Researcher: How does a binder cover a patch of greasy side chains while also satisfying an exposed strand edge and the charges around it? That is the problem posed by this site on the F420-non-reducing hydrogenase iron-sulfur subunit D domain-containing protein from Archaeoglobales.

The target is: MSHKILIFAADMAYRALDQAGLLHAHYPANTVIFRIPCASMLRPDLIVYALKNGFDAVFVASSGPDCPFLGEECVSITAKRIEKAYELLEKEGIEKERLVSSGVCSTCVEAIISNLERIEKFLEGK

The starting minibinder, of 91 residues, is: GLSKAEKKRDKRIAKVIVKIHLLFAEDAKKQGLSIEVTLKNLSPEFIKAYKNEIKKELKKVKSKFRKRQLKRMLKAVKKEEHNGEITTKVN

The two are predicted to dock like this:
């Protein structure tokens, strides 16, 4: 049975996903990519909802302080929301490794691959 | 073809994606943002499940905003389903 991963990709991070061809190449996992303008818009309860309802993991690929929507506030708001998401996961008894959040530049293909490989290793070892 | 278990999983996942899309659209409206959402890496089988879930939700919702958003999502699927990528305007 293959794992199902939901990727929330901020606009700035989406280019790296496209260049990597991750949309075609992640053979051992089925991934759904949900492109959003900014990760700061992402409610913590939506992340928990996805994990409770069929997704094995969530990867939030956020932009940096040059976010065109909120600039530096994008980073701080996203960090607070991810912190809250981890709190909710703990409360629900969901493994923290099922949520990964990372800032990804538009050319940071290796960071995306590295995070997905970490997720896959965790899921395979369960 | 997909097993019965895999089809059931796709239906559950499609329900999740529709729900997330609607809640995200409502948040964007509250913030006064005009944005696009793109779904990528979708199999033909998942796209079928996603289309069906949009239609099911359309029959259920009472909100004019949610109805409009679901119609946009359905139009986008019908237009782009052969591409494996679906972009929908939000708000």
């Amino acid at each position: 049975m293959s794992h199902k991963i939901l990727i929330f990709a901020a606009d700035m991070a989406y280019r790296a996903l496209d260049q990597a061809g991750l949309l075609h190449a992640h053979y051992p996992a089925n991934t759904v990519i949900f492109r959003i303008p900014c990760a700061s818009m992402l409610r913590p309860d939506l992340i928990v909802y996805a994990l409770k309802n069929g997704f094995d993991a969530v990867f939030v690929a956020s932009s940096g302080p040059d976010c065109p929507f909120l600039g530096e506030e994008c980073v701080s708001i996203t960090a607070k929301r991810i912190e809250k998401a981890y709190e909710l996961l703990e409360k629900e008894g969901i493994e923290k490794e099922r949520l990964v959040s990372s800032g990804v530049c538009s050319t940071c293909v290796e960071a995306i691959i590295s995070n997905l490989e970490r997720i896959e290793k965790f899921l395979e070892g369960k | 073809g997909l097993s019965k278990a895999e089809k059931k999983r796709d239906k559950r996942i499609a329900k999740v994606i529709v729900k997330i899309h609607l809640l995200f659209a409502e948040d964007a409206k509250k913030q006064g943002l005009s944005i696009e959402v793109t779904l990528k890496n979708l199999s033909p089988e998942f796209i079928k499940a996603y289309k069906n879930e949009i239609k099911k939700e359309l029959k259920k919702v009472k909100s004019k905003f949610r109805k409009r958003q679901l119609k946009r999502m359905l139009k986008a699927v019908k237009k782009e389903e052969h591409n494996g990528e679906i972009t929908t305007k939000v708000n």

Modeller: The binder lays its first helix across the patch and pairs a strand with the target's edge. All structures and binding outcomes here are computed predictions, not measurements. Each variant mutates the binder and is compared with the current lead, initially the starting design.

Researcher: What does Val16 to Arg do, in the first helix?

Modeller: It is predicted to destabilize the complex severely. Valine nestles among target Tyr49, Ala50, Asn53 and Phe55, whereas arginine yields no reliable binding arrangement. This largely nonpolar niche probably cannot accommodate a long, charged side chain.

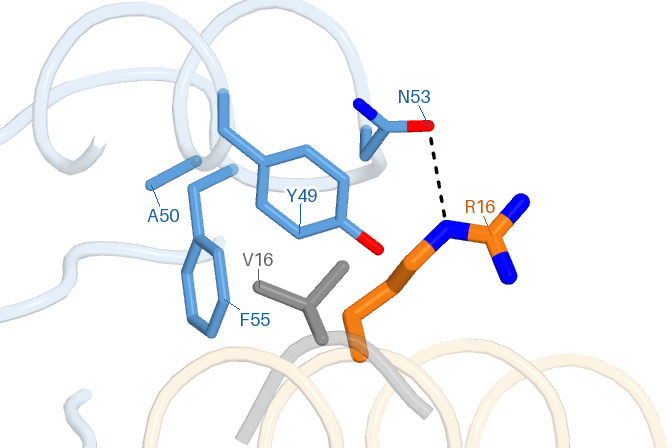
Val16 to Arg, with the old side chain gray, the new one orange, and target Tyr49, Ala50, Asn53 and Phe55 blue. Throughout, dashed lines are the polar contacts of just the one model drawn; the text follows the consensus of the predictions, so the two can differ.

Researcher: And Thr38 to Trp, on the strand?

Modeller: Strong destabilization is predicted. Threonine lies against target Arg35, and their backbones hydrogen-bond. With tryptophan the binder's placement becomes uncertain, perhaps because the bulky ring disturbs strand pairing.

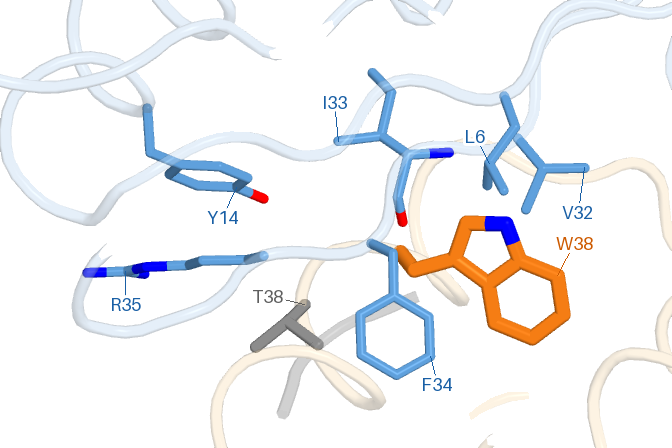
Thr38 to Trp, overlaid on the earlier pose, near target Ile33, Phe34 and Arg35.

Researcher: What about Val16 to Met?

Modeller: This mutation is predicted to destabilize the complex. Methionine keeps valine's partners, but binder Ile20 loses target Phe8, and binder His21 loses target Phe34. The longer side chain may nudge the helix out of place.

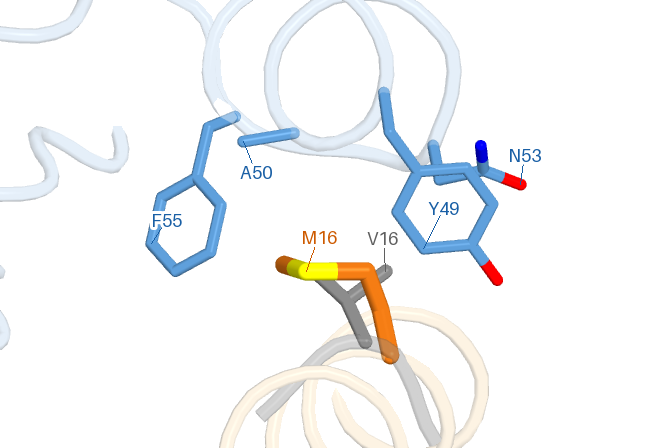
Val16 to Met among target Tyr49, Ala50, Asn53 and Phe55.

Researcher: How does Ile17 to Tyr fare, next along the helix?

Modeller: The prediction is a greatly destabilized complex. Isoleucine rests on target Phe55, while the tyrosine variant has no dependable pose. A rigid ring with a polar tip may fit this greasy spot poorly.

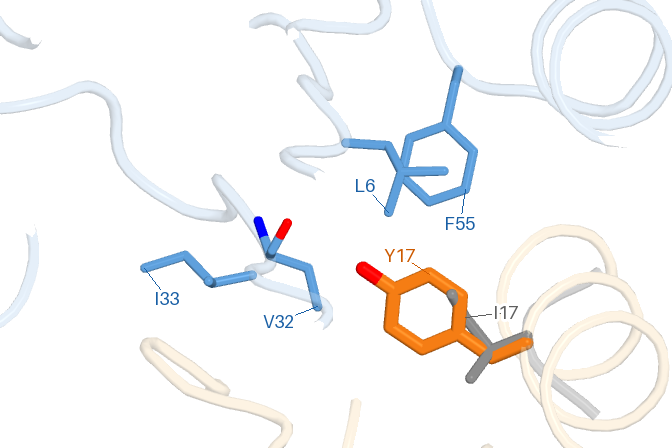
Ile17 to Tyr near target Leu6, Val32 and Phe55.

Researcher: Suppose Arg9 to Tyr comes with Ala28 to Thr, at opposite ends of that helix?

Modeller: Together they are predicted to destabilize the complex. Arginine forms a salt bridge with target Asp56 and a hydrogen bond to the target's Ser2 backbone. Tyrosine instead touches target Lys4 and hydrogen-bonds to Asp56 and the Gly54 backbone, without charge pairing. Thr28 loses alanine's faint contact with target Met41. Either mutation could be responsible.

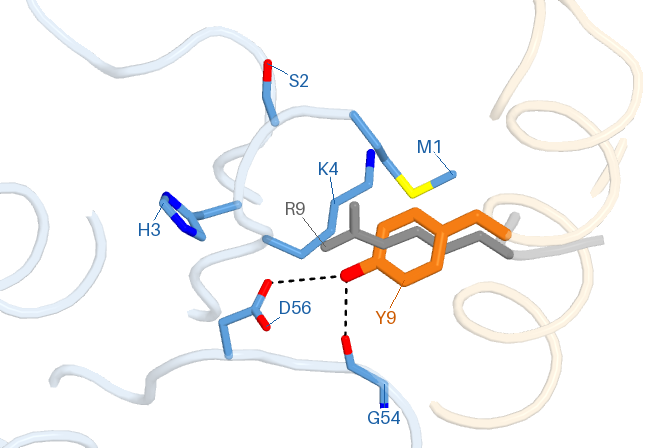
Arg9 to Tyr near target Ser2, Lys4, Gly54 and Asp56.

Researcher: And Leu23 to Phe in the helix, with Thr38 to Asn?

Modeller: Predicted stability is about unchanged, so neither is kept. Phenylalanine retains leucine's contact with target Leu46 and adds Arg43. The strand appears to shift: position 38 bonds to the backbone of target Ile33 instead of Arg35, while binder Lys40 loses its own bond to Ile33. Gains and losses may cancel.

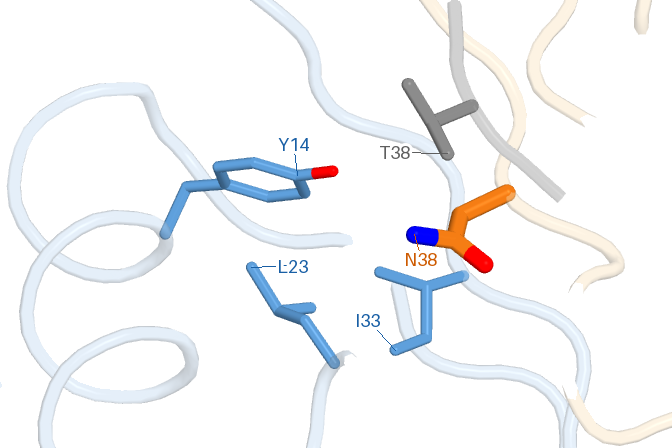
Thr38 to Asn, with the old binder overlaid on the new pose, near target Tyr14, Leu23 and Ile33.

Researcher: What of Ile17 to Trp with Leu42 to Tyr, in the loop after the strand?

Modeller: The pair is predicted to destabilize the complex. Position 17 trades target Phe55 for Val32 and Phe34, and position 42 lets go of target Val32. The backbone bond from binder Thr38 to target Arg35 also disappears. Added bulk may unsettle the strand, though the two effects cannot be separated.

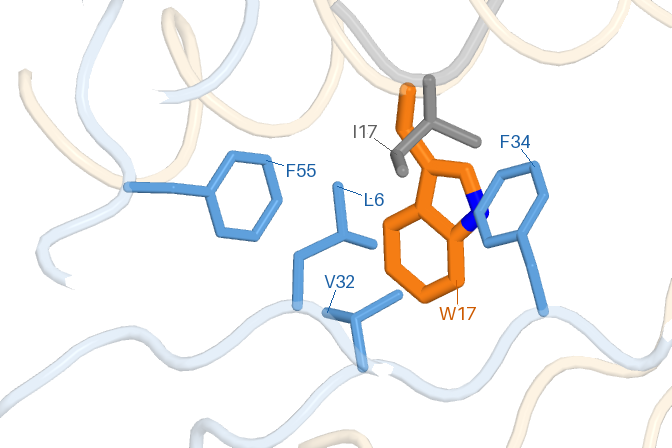
Ile17 to Trp among target Leu6, Val32, Phe34 and Phe55.

Researcher: What happens with Val16 to Leu?

Modeller: Destabilization is predicted. Leucine still meets target Tyr49, Asn53 and Phe55 but misses Ala50. Alongside arginine and methionine, this suggests a niche shaped for compact valine.

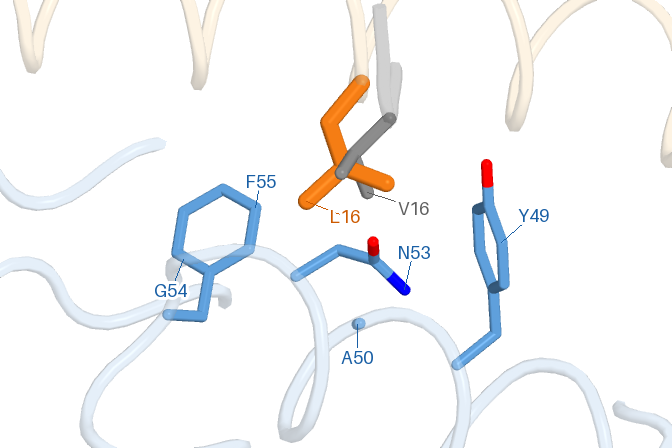
Val16 to Leu beside target Tyr49, Ala50, Asn53 and Phe55.

Researcher: And Ile17 to Thr, with Glu36 to Asp on the strand?

Modeller: Modelled stability holds roughly level, leaving the starting design as the current lead. Threonine only grazes target Phe55, isoleucine's partner, along with Val32 and Phe34. Either acid at 36 just brushes target Arg35. Binder Phe46 gains contact with target Val32, which may compensate.

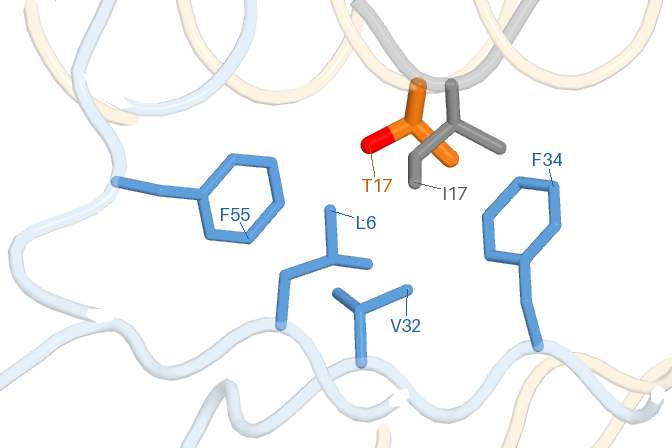
Ile17 to Thr near target Val32, Phe34 and Phe55.

Researcher: What does Val37 to Leu do, also on the strand?

Modeller: It is predicted to stabilize the complex greatly, and this variant becomes the current lead. Valine reaches target Phe34; leucine reaches both Phe34 and Ile36. Its extra carbon probably fills hydrophobic space beside the paired strands.

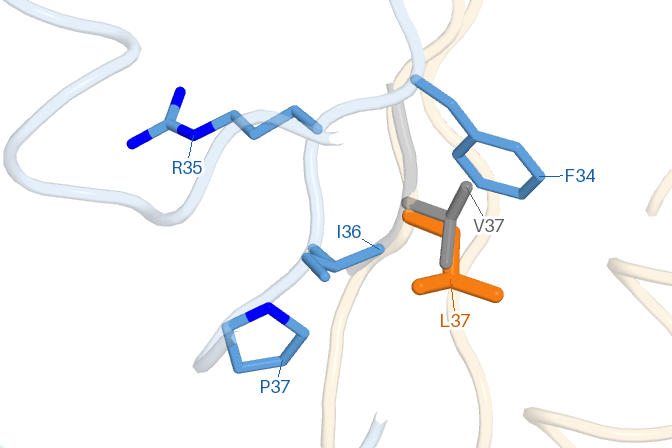
Val37 to Leu beside target Phe34, Arg35, Ile36 and Pro37.

Researcher: How about Ile13 to Ala in the helix, with Lys40 to Ala on the strand?

Modeller: This combination is predicted to stabilize the complex, and both mutations are carried forward. Ala13 keeps target Lys4 and Phe55 but drops Gly54. Ala40 gives up the salt bridge to target Asp18, yet keeps the contact with target Tyr14 and the backbone bond to Ile33, which it now also rests against. Binder Ile17 gains target Leu6. Smaller side chains may let the binder settle closer, but neither earns the credit alone.

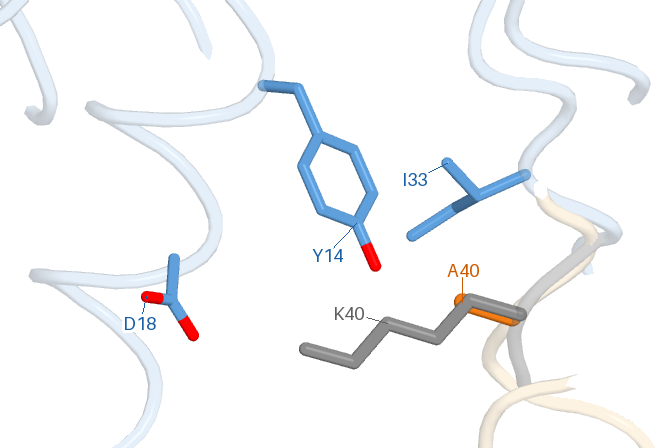
Lys40 to Ala near target Tyr14, Asp18 and Ile33.

Researcher: And Leu23 to Ala, with Asn41 to Gly in the loop?

Modeller: Stabilization is predicted, so both join the current lead. Alanine touches target Leu46 as leucine did. Asparagine touched target Ile33 and bonded to the Thr31 backbone; glycine instead makes a backbone hydrogen bond with the target's Leu23. Binder His21 and Phe24 regain target Phe34 and Leu46, respectively. Glycine's flexibility or a less crowded helix could explain the result.

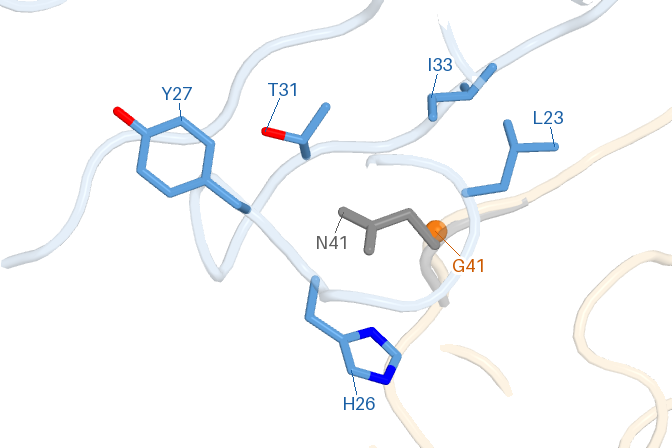
Asn41 to Gly near target Leu23, Thr31 and Ile33.

Researcher: What follows from Arg9 to Met?

Modeller: Predicted stability hardly moves, and the current lead stays. Arginine here touches target Lys4, bonds to the Gly54 backbone and pairs with Asp56. Methionine lies along target Ser2, His3 and Lys4, and that packing may offset the lost polar bonds.

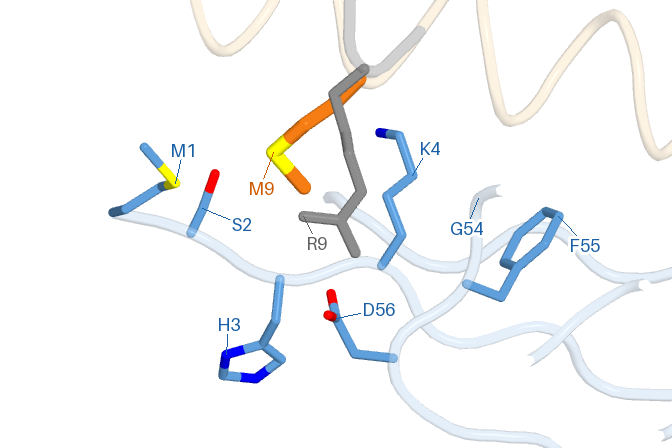
Arg9 to Met near target Ser2, His3, Lys4 and Asp56.

Researcher: And Arg9 to Met together with Glu85 to Ala, in a distant loop?

Modeller: They are predicted to leave the complex about as stable, and are not kept. Of arginine's partners, methionine retains only target Lys4. Alanine loses glutamate's hydrogen bond to target Tyr14 and scarcely reaches that residue. These polar links seem dispensable.

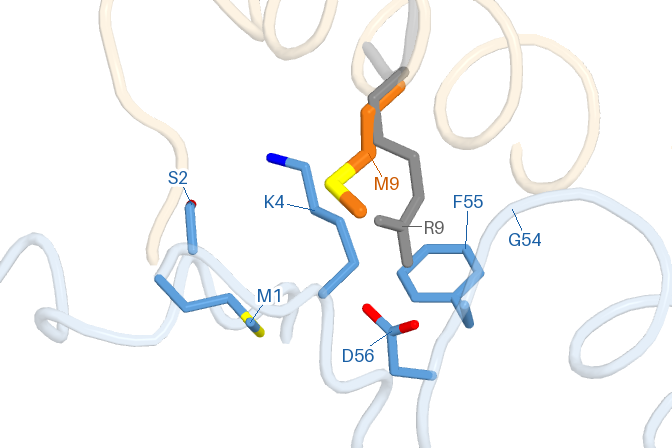
Arg9 to Met in the paired variant, near target Lys4, Gly54 and Asp56.

Researcher: What about Ser43 to Arg, in the loop after the strand?

Modeller: No clear change in stability is predicted, so serine stays. It skims target His26, whereas arginine hydrogen-bonds to target Asn30 but approaches the target's positive Lys4. Repulsion may cancel the new bond.

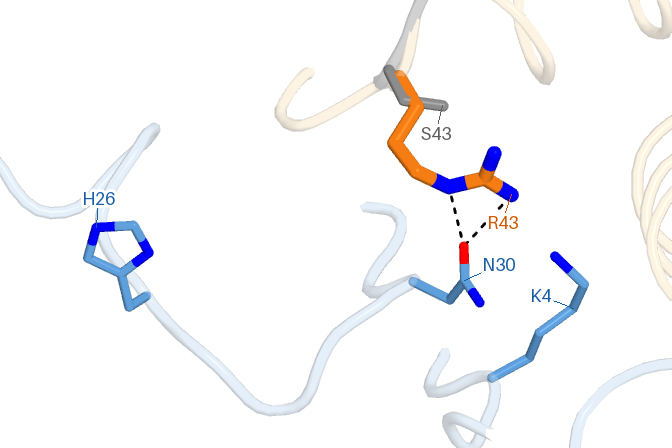
Ser43 to Arg near target Lys4, His26 and Asn30.

Researcher: And His21 to Gln, in the first helix?

Modeller: The complex is predicted to be similarly stable, and histidine remains. Both side chains lean on target Phe34, so a ring seems unnecessary here. A new contact between binder Ile35 and target Met41 brings no evident benefit.

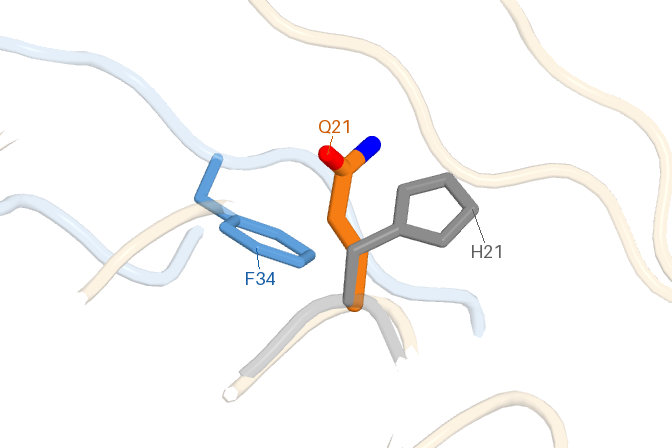
His21 to Gln beside target Phe34.

Researcher: Which design is best overall?

Modeller: The one carrying Ile13 to Ala, Leu23 to Ala, Val37 to Leu, Lys40 to Ala and Asn41 to Gly. Its complex is predicted to be far more stable than the starting one.

Its sequence is: GLSKAEKKRDKRAAKVIVKIHLAFAEDAKKQGLSIELTLAGLSPEFIKAYKNEIKKELKKVKSKFRKRQLKRMLKAVKKEEHNGEITTKVN

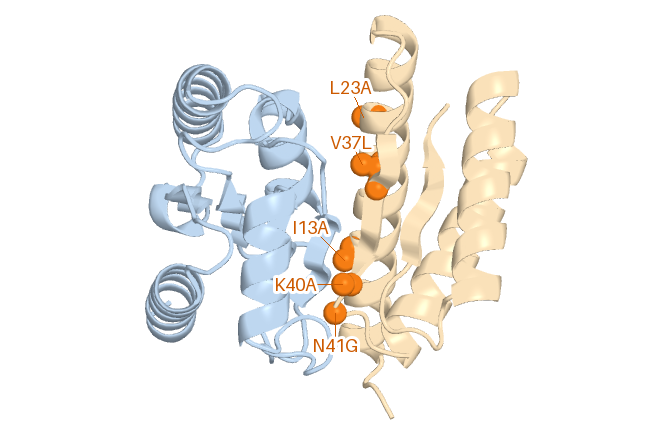
The whole final complex, with the target pale blue, the binder pale orange and side chains that differ from the start as orange spheres.

Researcher: So what does this target want from a binder?

Modeller: The predictions favor a closely fitted hydrophobic face. On the binder's helix, that means compact Val16 between target Tyr49 and Phe55, with Ile17, Ile20 and Phe24 covering the neighbouring nonpolar surface. On its strand, Leu37 spans target Phe34 and Ile36, while positions 38 and 40 pair with the target backbone. Small residues are favored as pairs: alanines at 13 and 40, and Ala23 with Gly41.

Around the edge, binder Arg9, Asp10 and Asp27 meet opposite charges on target Asp56, Lys4 and Arg43, although methionine serves about as well at 9. The predictions argue against longer or charged side chains at binder position 16, tyrosine at 17 and tryptophan at 38.